# Editing a minibinder against Immunity protein 30

The target is Immunity protein 30 from Pseudomonadota.

Target sequence: MNRIDLINQLAAISQSDDIIELTAALIDSLSSSSPGVEMLDPILRFMESHPDWDFGLPGPLVHFVEKFYRRGYEEELLKSVQRRPTAHTAWMLNRIINGEKDAITKAKLIGVMQNASQNPSIDSATLERINHFLSLHQQ

Starting binder sequence: MEYTEEQLIEIAKKAIEILEKSGEGQEDIVSSFKYYLEKGETDMIEYVLDSMEEENLQEVLKQL

Here is the predicted structure of the unmutated complex.
Amino acid sequence: MNRIDLINQLAAISQSDDIIELTAALIDSLSSSSPGVEMLDPILRFMESHPDWDFGLPGPLVHFVEKFYRRGYEEELLKSVQRRPTAHTAWMLNRIINGEKDAITKAKLIGVMQNASQNPSIDSATLERINHFLSLHQQ
Amino acid sequence: MEYTEEQLIEIAKKAIEILEKSGEGQEDIVSSFKYYLEKGETDMIEYVLDSMEEENLQEVLKQL
Repeated sequence: MNRIDLINQLAAISQSDDIIELTAALIDSLSSSSPGVEMLDPILRFMESHPDWDFGLPGPLVHFVEKFYRRGYEEELLKSVQRRPTAHTAWMLNRIINGEKDAITKAKLIGVMQNASQNPSIDSATLERINHFLSLHQQ
Repeated sequence: MEYTEEQLIEIAKKAIEILEKSGEGQEDIVSSFKYYLEKGETDMIEYVLDSMEEENLQEVLKQL
């Protein structure tokens, strides 16, 4: 599966009770082709386009993206959050913040979440989630 | 983290037990541990463990 095939298959998914099953089948097909970190961007953009959809906890999309931890995932997540935060990507960022041991890097990541709370496109559920996470990191 | 695979599995199971009972705000951590236990992915269990709030992690470790 190449990047264009992934984009087309994502675009064919509709909001339904089957979204977890449909995304799981897509990820199984993608994973069989030995995908690289370049495949994260289309998946993250799909999630950004559907902030009110429930992709699971974590669900197939988040699971696939997070497997690239320390292999380029963090950079792609930050780009996604900066474009448009969602409830999923906000708690994914909070996981990275919690695991960060370097105080300077941790402060920069918290700053990204603060800036995301000011995104003009942010929905109320995502803003509420971000404000909760920010309250946990106040010194 | 310097946990064995067996220890990671035990920690994940204990975390589910404790956090389901205390409840609110913990659904993503609980669901993540259940998801990765079912798949047998102990590297992802370790990642979720590293993302836990320290108070919750210490409570889980005390009850092992």

Every structure and binding outcome here is computed, and none is measured.

## Candidate 1: Y47E

What happens when Y47, in the starting binder's third helix, becomes glutamate?

Prediction: Y47E is predicted to bind much more weakly. The tyrosine hydrogen-bonds to target E66 and rests against target E66, Y69 and R95, whereas the glutamate variant cannot be placed reliably. Losing the ring and bringing a negative charge toward E66 probably both hurt. The starting design remains the running best.

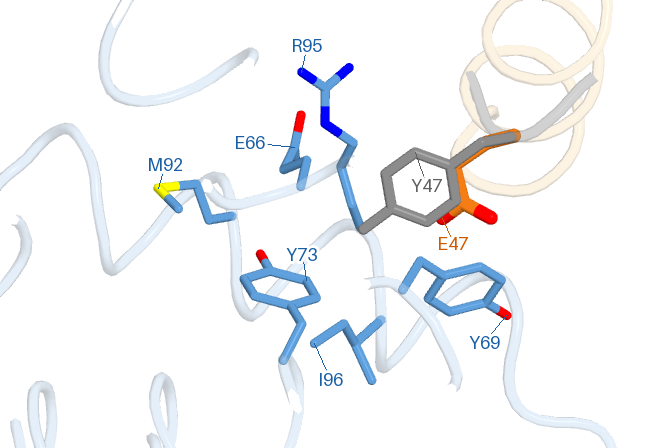
Y47E laid onto the earlier pose, with the old side chain gray, the new one orange, and target residues including E66, Y69 and R95 blue. The close-ups each come from a single predicted structure, whose polar contacts are dashed; the discussion ignores those that don't recur across predictions.

## Candidate 2: S32D

How does aspartate fare in place of S32, in the binder's second helix?

Prediction: This candidate is expected to be a stronger binder. The serine's hydrogen bond to target R95 becomes a salt bridge, and the aspartate also hydrogen-bonds to target H63 and touches target P58. These gains seem to outweigh the nearby negative charge of target E66 and binder Y35's lost contact with target P58 and G59. S32D is carried forward.

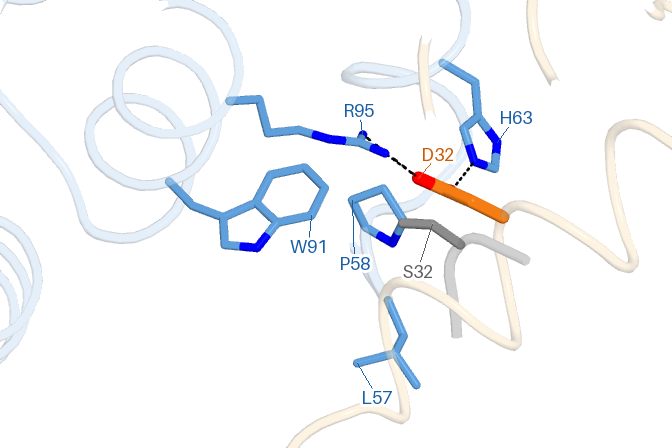
S32D with target P58, H63 and R95.

## Candidate 3: E53A

Does trimming the binder's loop residue E53 to alanine matter?

Prediction: Binding is expected to stay about the same. The glutamate hydrogen-bonds to target N98, which alanine only grazes, so that bond appears dispensable in this design. The edit is not kept.

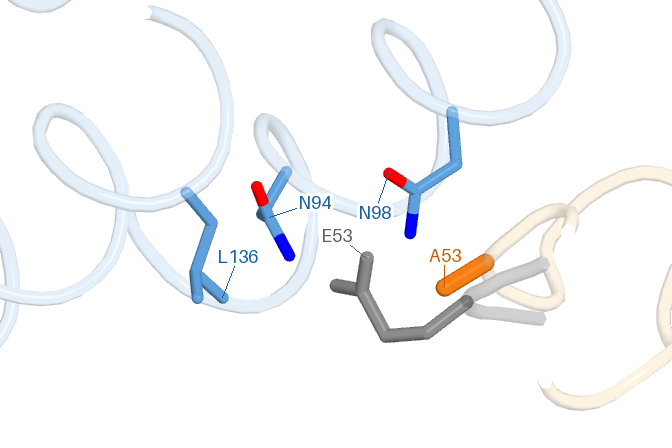
E53A with target N94, N98 and L136.

## Candidate 4: D32E, Y47F and S51A

What follows from combining D32E in the binder's second helix with Y47F and S51A in its third?

Prediction: The combination is predicted to bind more weakly. Binder E32 keeps the salt bridge to target R95 but loses the hydrogen bond to target H63. Without their hydroxyls, binder F47 and A51 still lie against the target but give up hydrogen bonds to its E66 and R95, respectively. Any of these losses could contribute, and the running best stands.

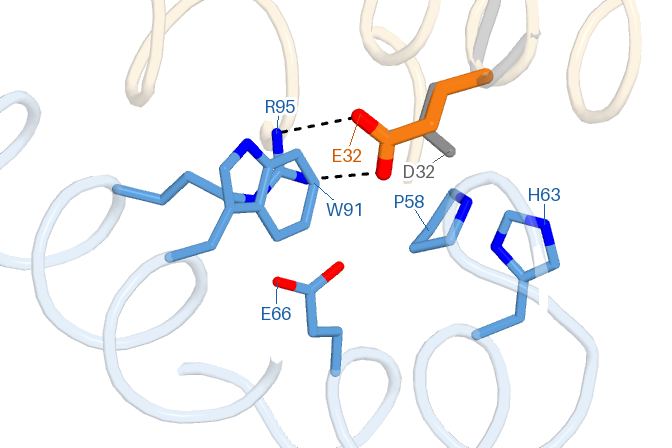
D32E with target P58, H63, E66 and R95.

## Candidate 5: E27Q, M44G and M52L

How does the binder respond to E27Q in its second helix, M44G in its third and M52L in a loop?

Prediction: A much weaker binder is expected. Binder positions 27 and 52 only brush target L57 and N98, before and after. Binder M44, however, lies against target E66 and K67, where glycine makes no lasting contact. Glycine also tends to destabilize helices, so M44G is the likeliest cause, though it is not isolated. None of the edits is kept.

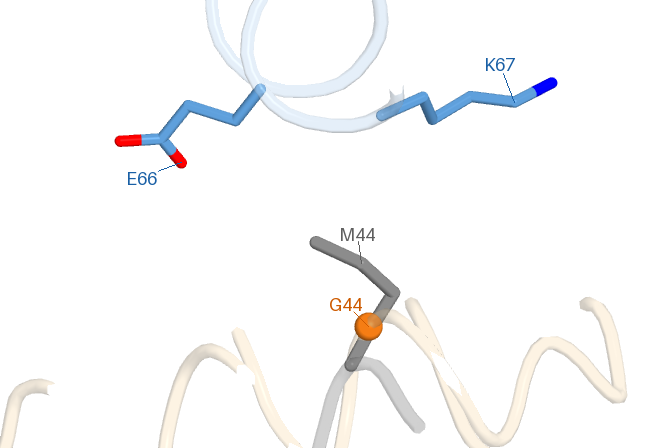
M44G with target E66 and K67.

## Candidate 6: Y47I

What does a branched, nonpolar isoleucine do at binder position 47?

Prediction: With Y47I, the design is predicted to bind far more weakly. Isoleucine still touches target Y69 but loses the tyrosine's hydrogen bond and packing with target E66, and binder M44 also parts from E66. Hydrophobicity apparently cannot replace the ring's reach and shape. Y47 stays.

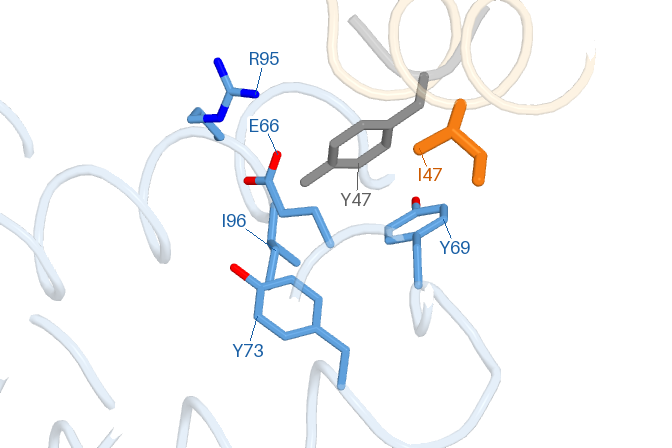
Y47I with target E66, Y69 and R95.

## Candidate 7: S51R

What if S51, in the binder's third helix, becomes arginine?

Prediction: S51R is predicted to bind more tightly. Arginine keeps the packing against target R95 and the backbone hydrogen bond to target N98, but loses the serine's hydrogen bond to R95 and sits near the like charge of target R70. Binder M44 gains contact with target Y69, which may help, though the contacts do not clearly explain the result. The running best now carries S32D and S51R.

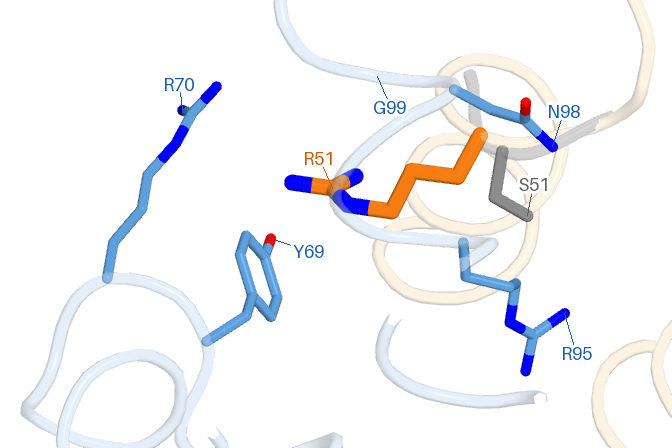
S51R with target Y69, R70, R95 and N98.

## Candidate 8: M44V

How does valine compare with methionine at binder position 44?

Prediction: The valine variant is expected to be a much weaker binder. Methionine spans target E66, K67 and Y69, while valine reaches only K67. The binder shifts on the target, and its S31 and D28 lose hydrogen bonds to target L57 and W91, respectively. This site seems to need a long, flexible side chain, and M44 is retained.

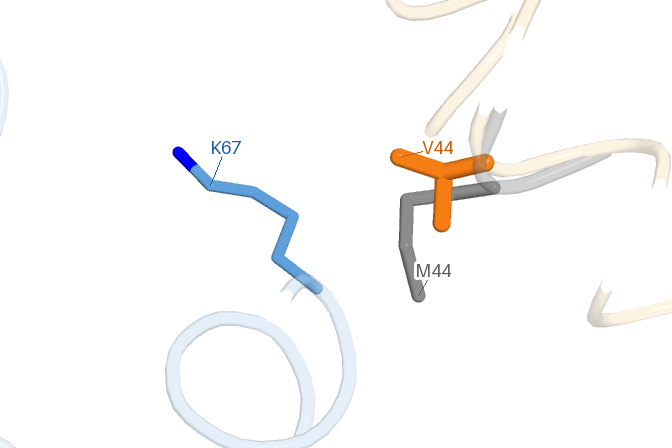
M44V with target K67, the old binder laid onto the new pose.

## Candidate 9: S31A, D32S and Y36E

What is the joint effect of S31A, D32S and Y36E, all in the binder's second helix?

Prediction: Together they are expected to make a stronger binder. Binder A31 still touches target L57, without the serine's hydrogen bond to its backbone. Binder S32 gives up contact with target P58 and H63, and holds target R95 by a hydrogen bond instead of a salt bridge. Binder E36 hydrogen-bonds to H63, which the tyrosine only leaned on, and binder Y35 regains target P58 and G59.

Perhaps bonding to H63 from position 36 lets the helix sit better, but no single edit can take the credit. All three join S51R in the running best, undoing S32D.

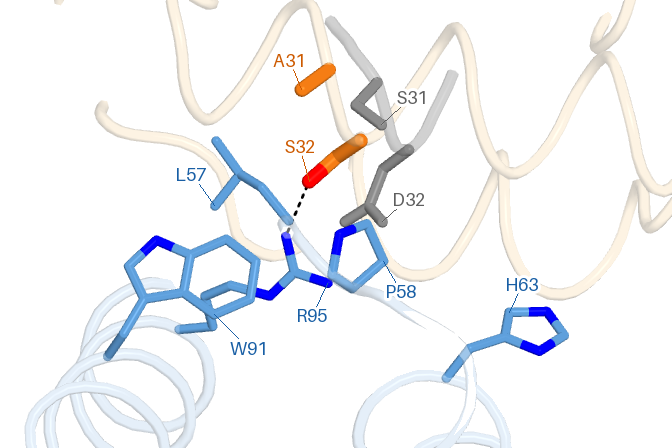
D32S and S31A with target L57, P58, H63 and R95.

## Candidate 10: Y47R

What does a positive charge at binder position 47, beside target E66, do?

Prediction: Y47R is predicted to bind much more weakly. In the running best the tyrosine rests against target E66 and Y69, but with arginine no dependable binding arrangement emerges. Since both charges fare badly here, the ring's fit probably matters more than charge pairing. The edit is dropped.

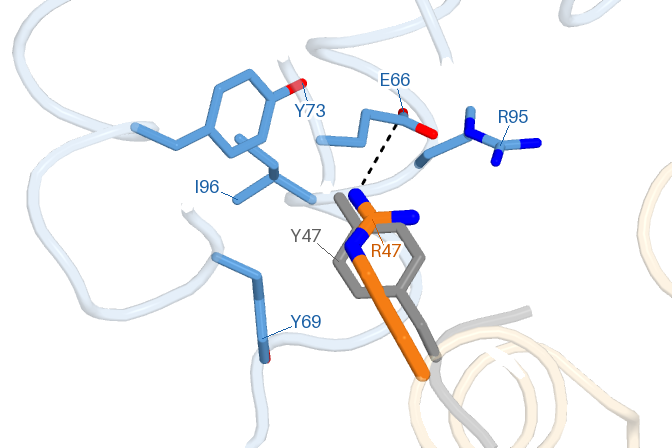
Y47R with target E66, Y69 and R95.

## Candidate 11: R51S

With the second helix now changed, what happens if binder R51 returns to serine?

Prediction: The reversal is expected to give a weaker binder. Both residues contact target R95 and make a backbone hydrogen bond to target N98, but with serine, binder E53 loses its hydrogen bonds to target N94 and N98. Arginine may help indirectly, although the earlier neutral result for E53A cautions against crediting those bonds. R51 stays.

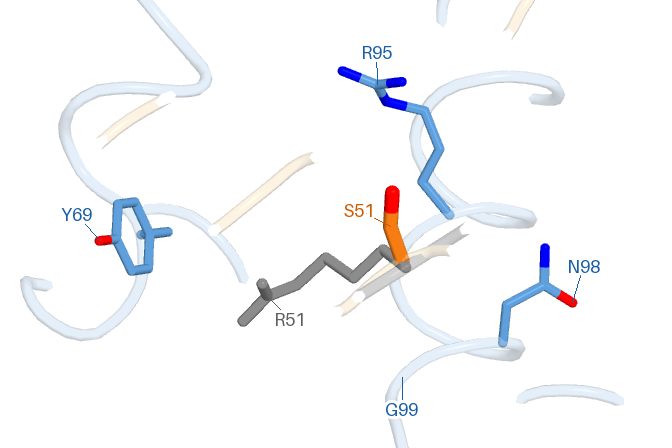
R51S with target Y69, R95, N98 and G99.

## Candidate 12: A31E

How does glutamate do in place of binder A31?

Prediction: It is predicted to bind about as tightly. Either side chain touches target L57, as serine does in earlier designs, suggesting that this contact depends little on the residue's identity. The running best keeps A31.

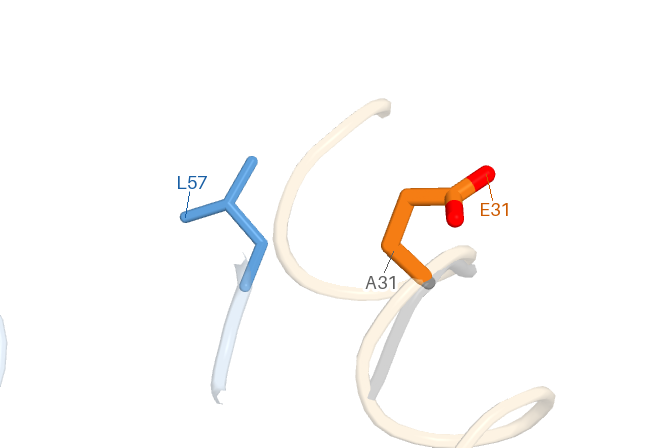
A31E with target L57.

## Candidate 13: D43N

What comes of removing the charge from D43, in the binder's third helix?

Prediction: No real change in binding is expected. Aspartate and the similarly sized asparagine both just skim target Y69, and a new contact between binder K39 and target H63 brings no evident benefit. D43N is not carried forward.

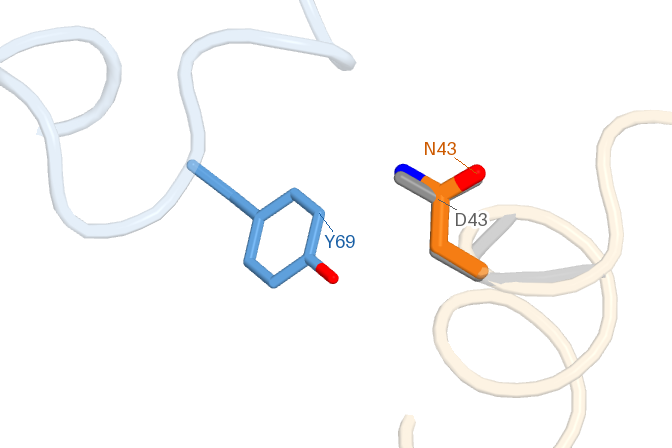
D43N with target Y69.

## Candidate 14: D50N

And what if the same swap is made at binder D50, farther along that helix?

Prediction: D50N is expected to be a comparable binder. Aspartate makes only glancing contact with target N98 and G99, and asparagine with G99 alone, so this charge probably contributes little. The running best is unchanged.

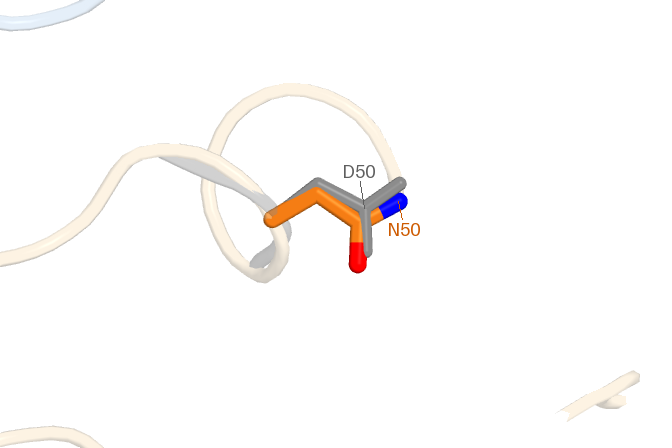
D50N, with no target residue near enough to draw.

## Candidate 15: E36D

What happens when binder E36 is shortened by one carbon but keeps its charge?

Prediction: This candidate is predicted to bind far more weakly. Glutamate hydrogen-bonds to target H63, which aspartate scarcely reaches. Binder E41 picks up a hydrogen bond to H63, evidently without compensating. Reach seems to matter here beyond charge alone, and E36 is retained.

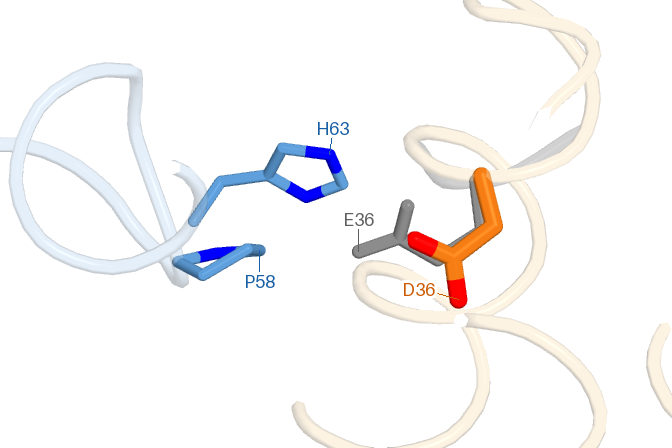
E36D with target P58 and H63.

## Candidate 16: Y47W

How does a larger aromatic side chain, tryptophan, fare at binder position 47?

Prediction: Y47W is expected to be a much weaker binder. Tryptophan keeps the tyrosine's contacts with target E66 and Y69 and adds target R95. However, binder D28 leaves target L57, W91 and R129 and pairs with R95 instead. The bulkier ring may disturb the fit across the interface, so added local contact need not be a gain. Y47 remains.

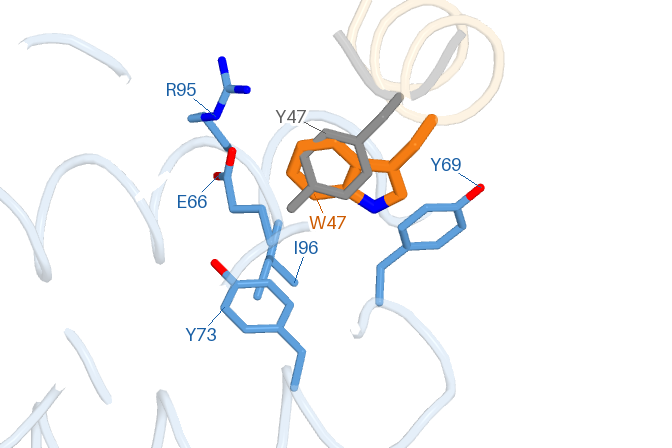
Y47W with target E66, Y69 and R95.

## Candidate 17: E27M, E36R and D50E

What results from E27M and E36R in the binder's second helix, together with D50E in its third?

Prediction: The resulting design is predicted to bind much more weakly. Binder positions 27 and 50 remain at the fringe of the interface. Binder R36 lies against target H63 and bonds to its backbone, replacing the glutamate's hydrogen bond. Elsewhere, binder D28, A31 and Y35 lose target R129, L57 and P58, respectively. The charge reversal is a plausible cause, but it is not tested alone. No edit is kept.

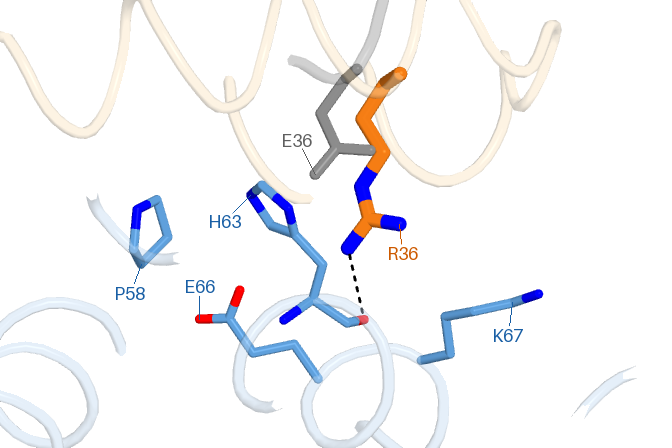
E36R with target P58, H63, E66 and K67.

## Candidate 18: D43W

What does tryptophan do in place of binder D43?

Prediction: A far weaker binder is expected. Where aspartate hardly meets target Y69, tryptophan presses against target K67. Y69 then loses binder M44 and engages binder R51. Because asparagine is tolerated here, added bulk is a likelier cause than lost charge. The edit is discarded.

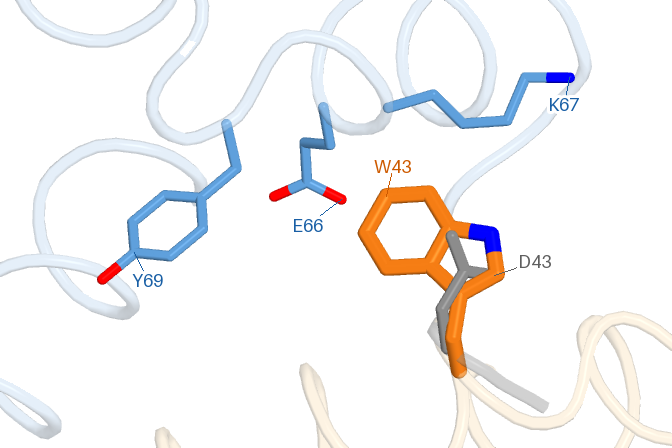
D43W with target E66, K67 and Y69.

## The final design

The overall best is candidate 9, which differs from the start by S31A, Y36E and S51R. It is predicted to bind much more tightly than the starting design, and its interface is modelled with confidence.

Final binder sequence: MEYTEEQLIEIAKKAIEILEKSGEGQEDIVASFKYELEKGETDMIEYVLDRMEEENLQEVLKQL

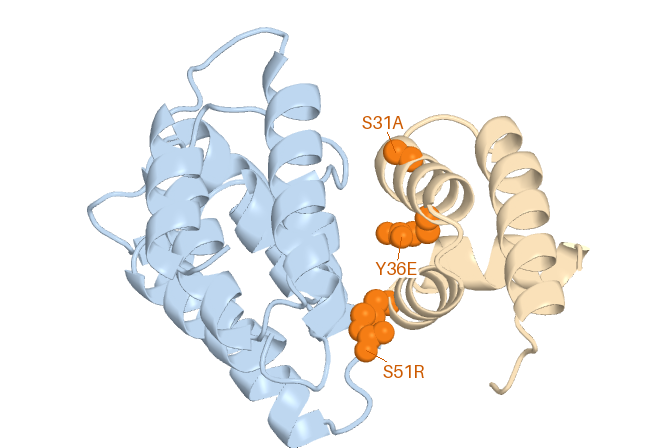
The final complex, with the target pale blue, the binder pale orange and the side chains changed by S31A, Y36E and S51R as orange spheres.

## What this target wants from a binder

On the binder's third helix, the predictions favor tyrosine at 47, against target E66 and Y69, and a long, flexible methionine at 44, across target H63, E66, K67 and Y69. At binder position 51, beside target R95 and N98, they prefer arginine to serine, for reasons the contacts leave unclear.

On the second helix, they favor glutamate at 36, long enough to hydrogen-bond to target H63. In the best design it is accompanied by binder Y35 against target P58, G59 and H63, binder S32 bonded to target R95, and binder D28 engaging target W91 and R129. Binder E41, in a loop, adds a salt bridge to target K67. Y35, D28 and E41 are never edited, so their importance is inferred from contacts alone.

Predicted binding changes little with binder edits A31E, D43N, D50N or E53A. The predictions argue against charged, branched aliphatic or larger side chains at 47, short ones at 44, a shorter acid at 36 and a bulky ring at 43.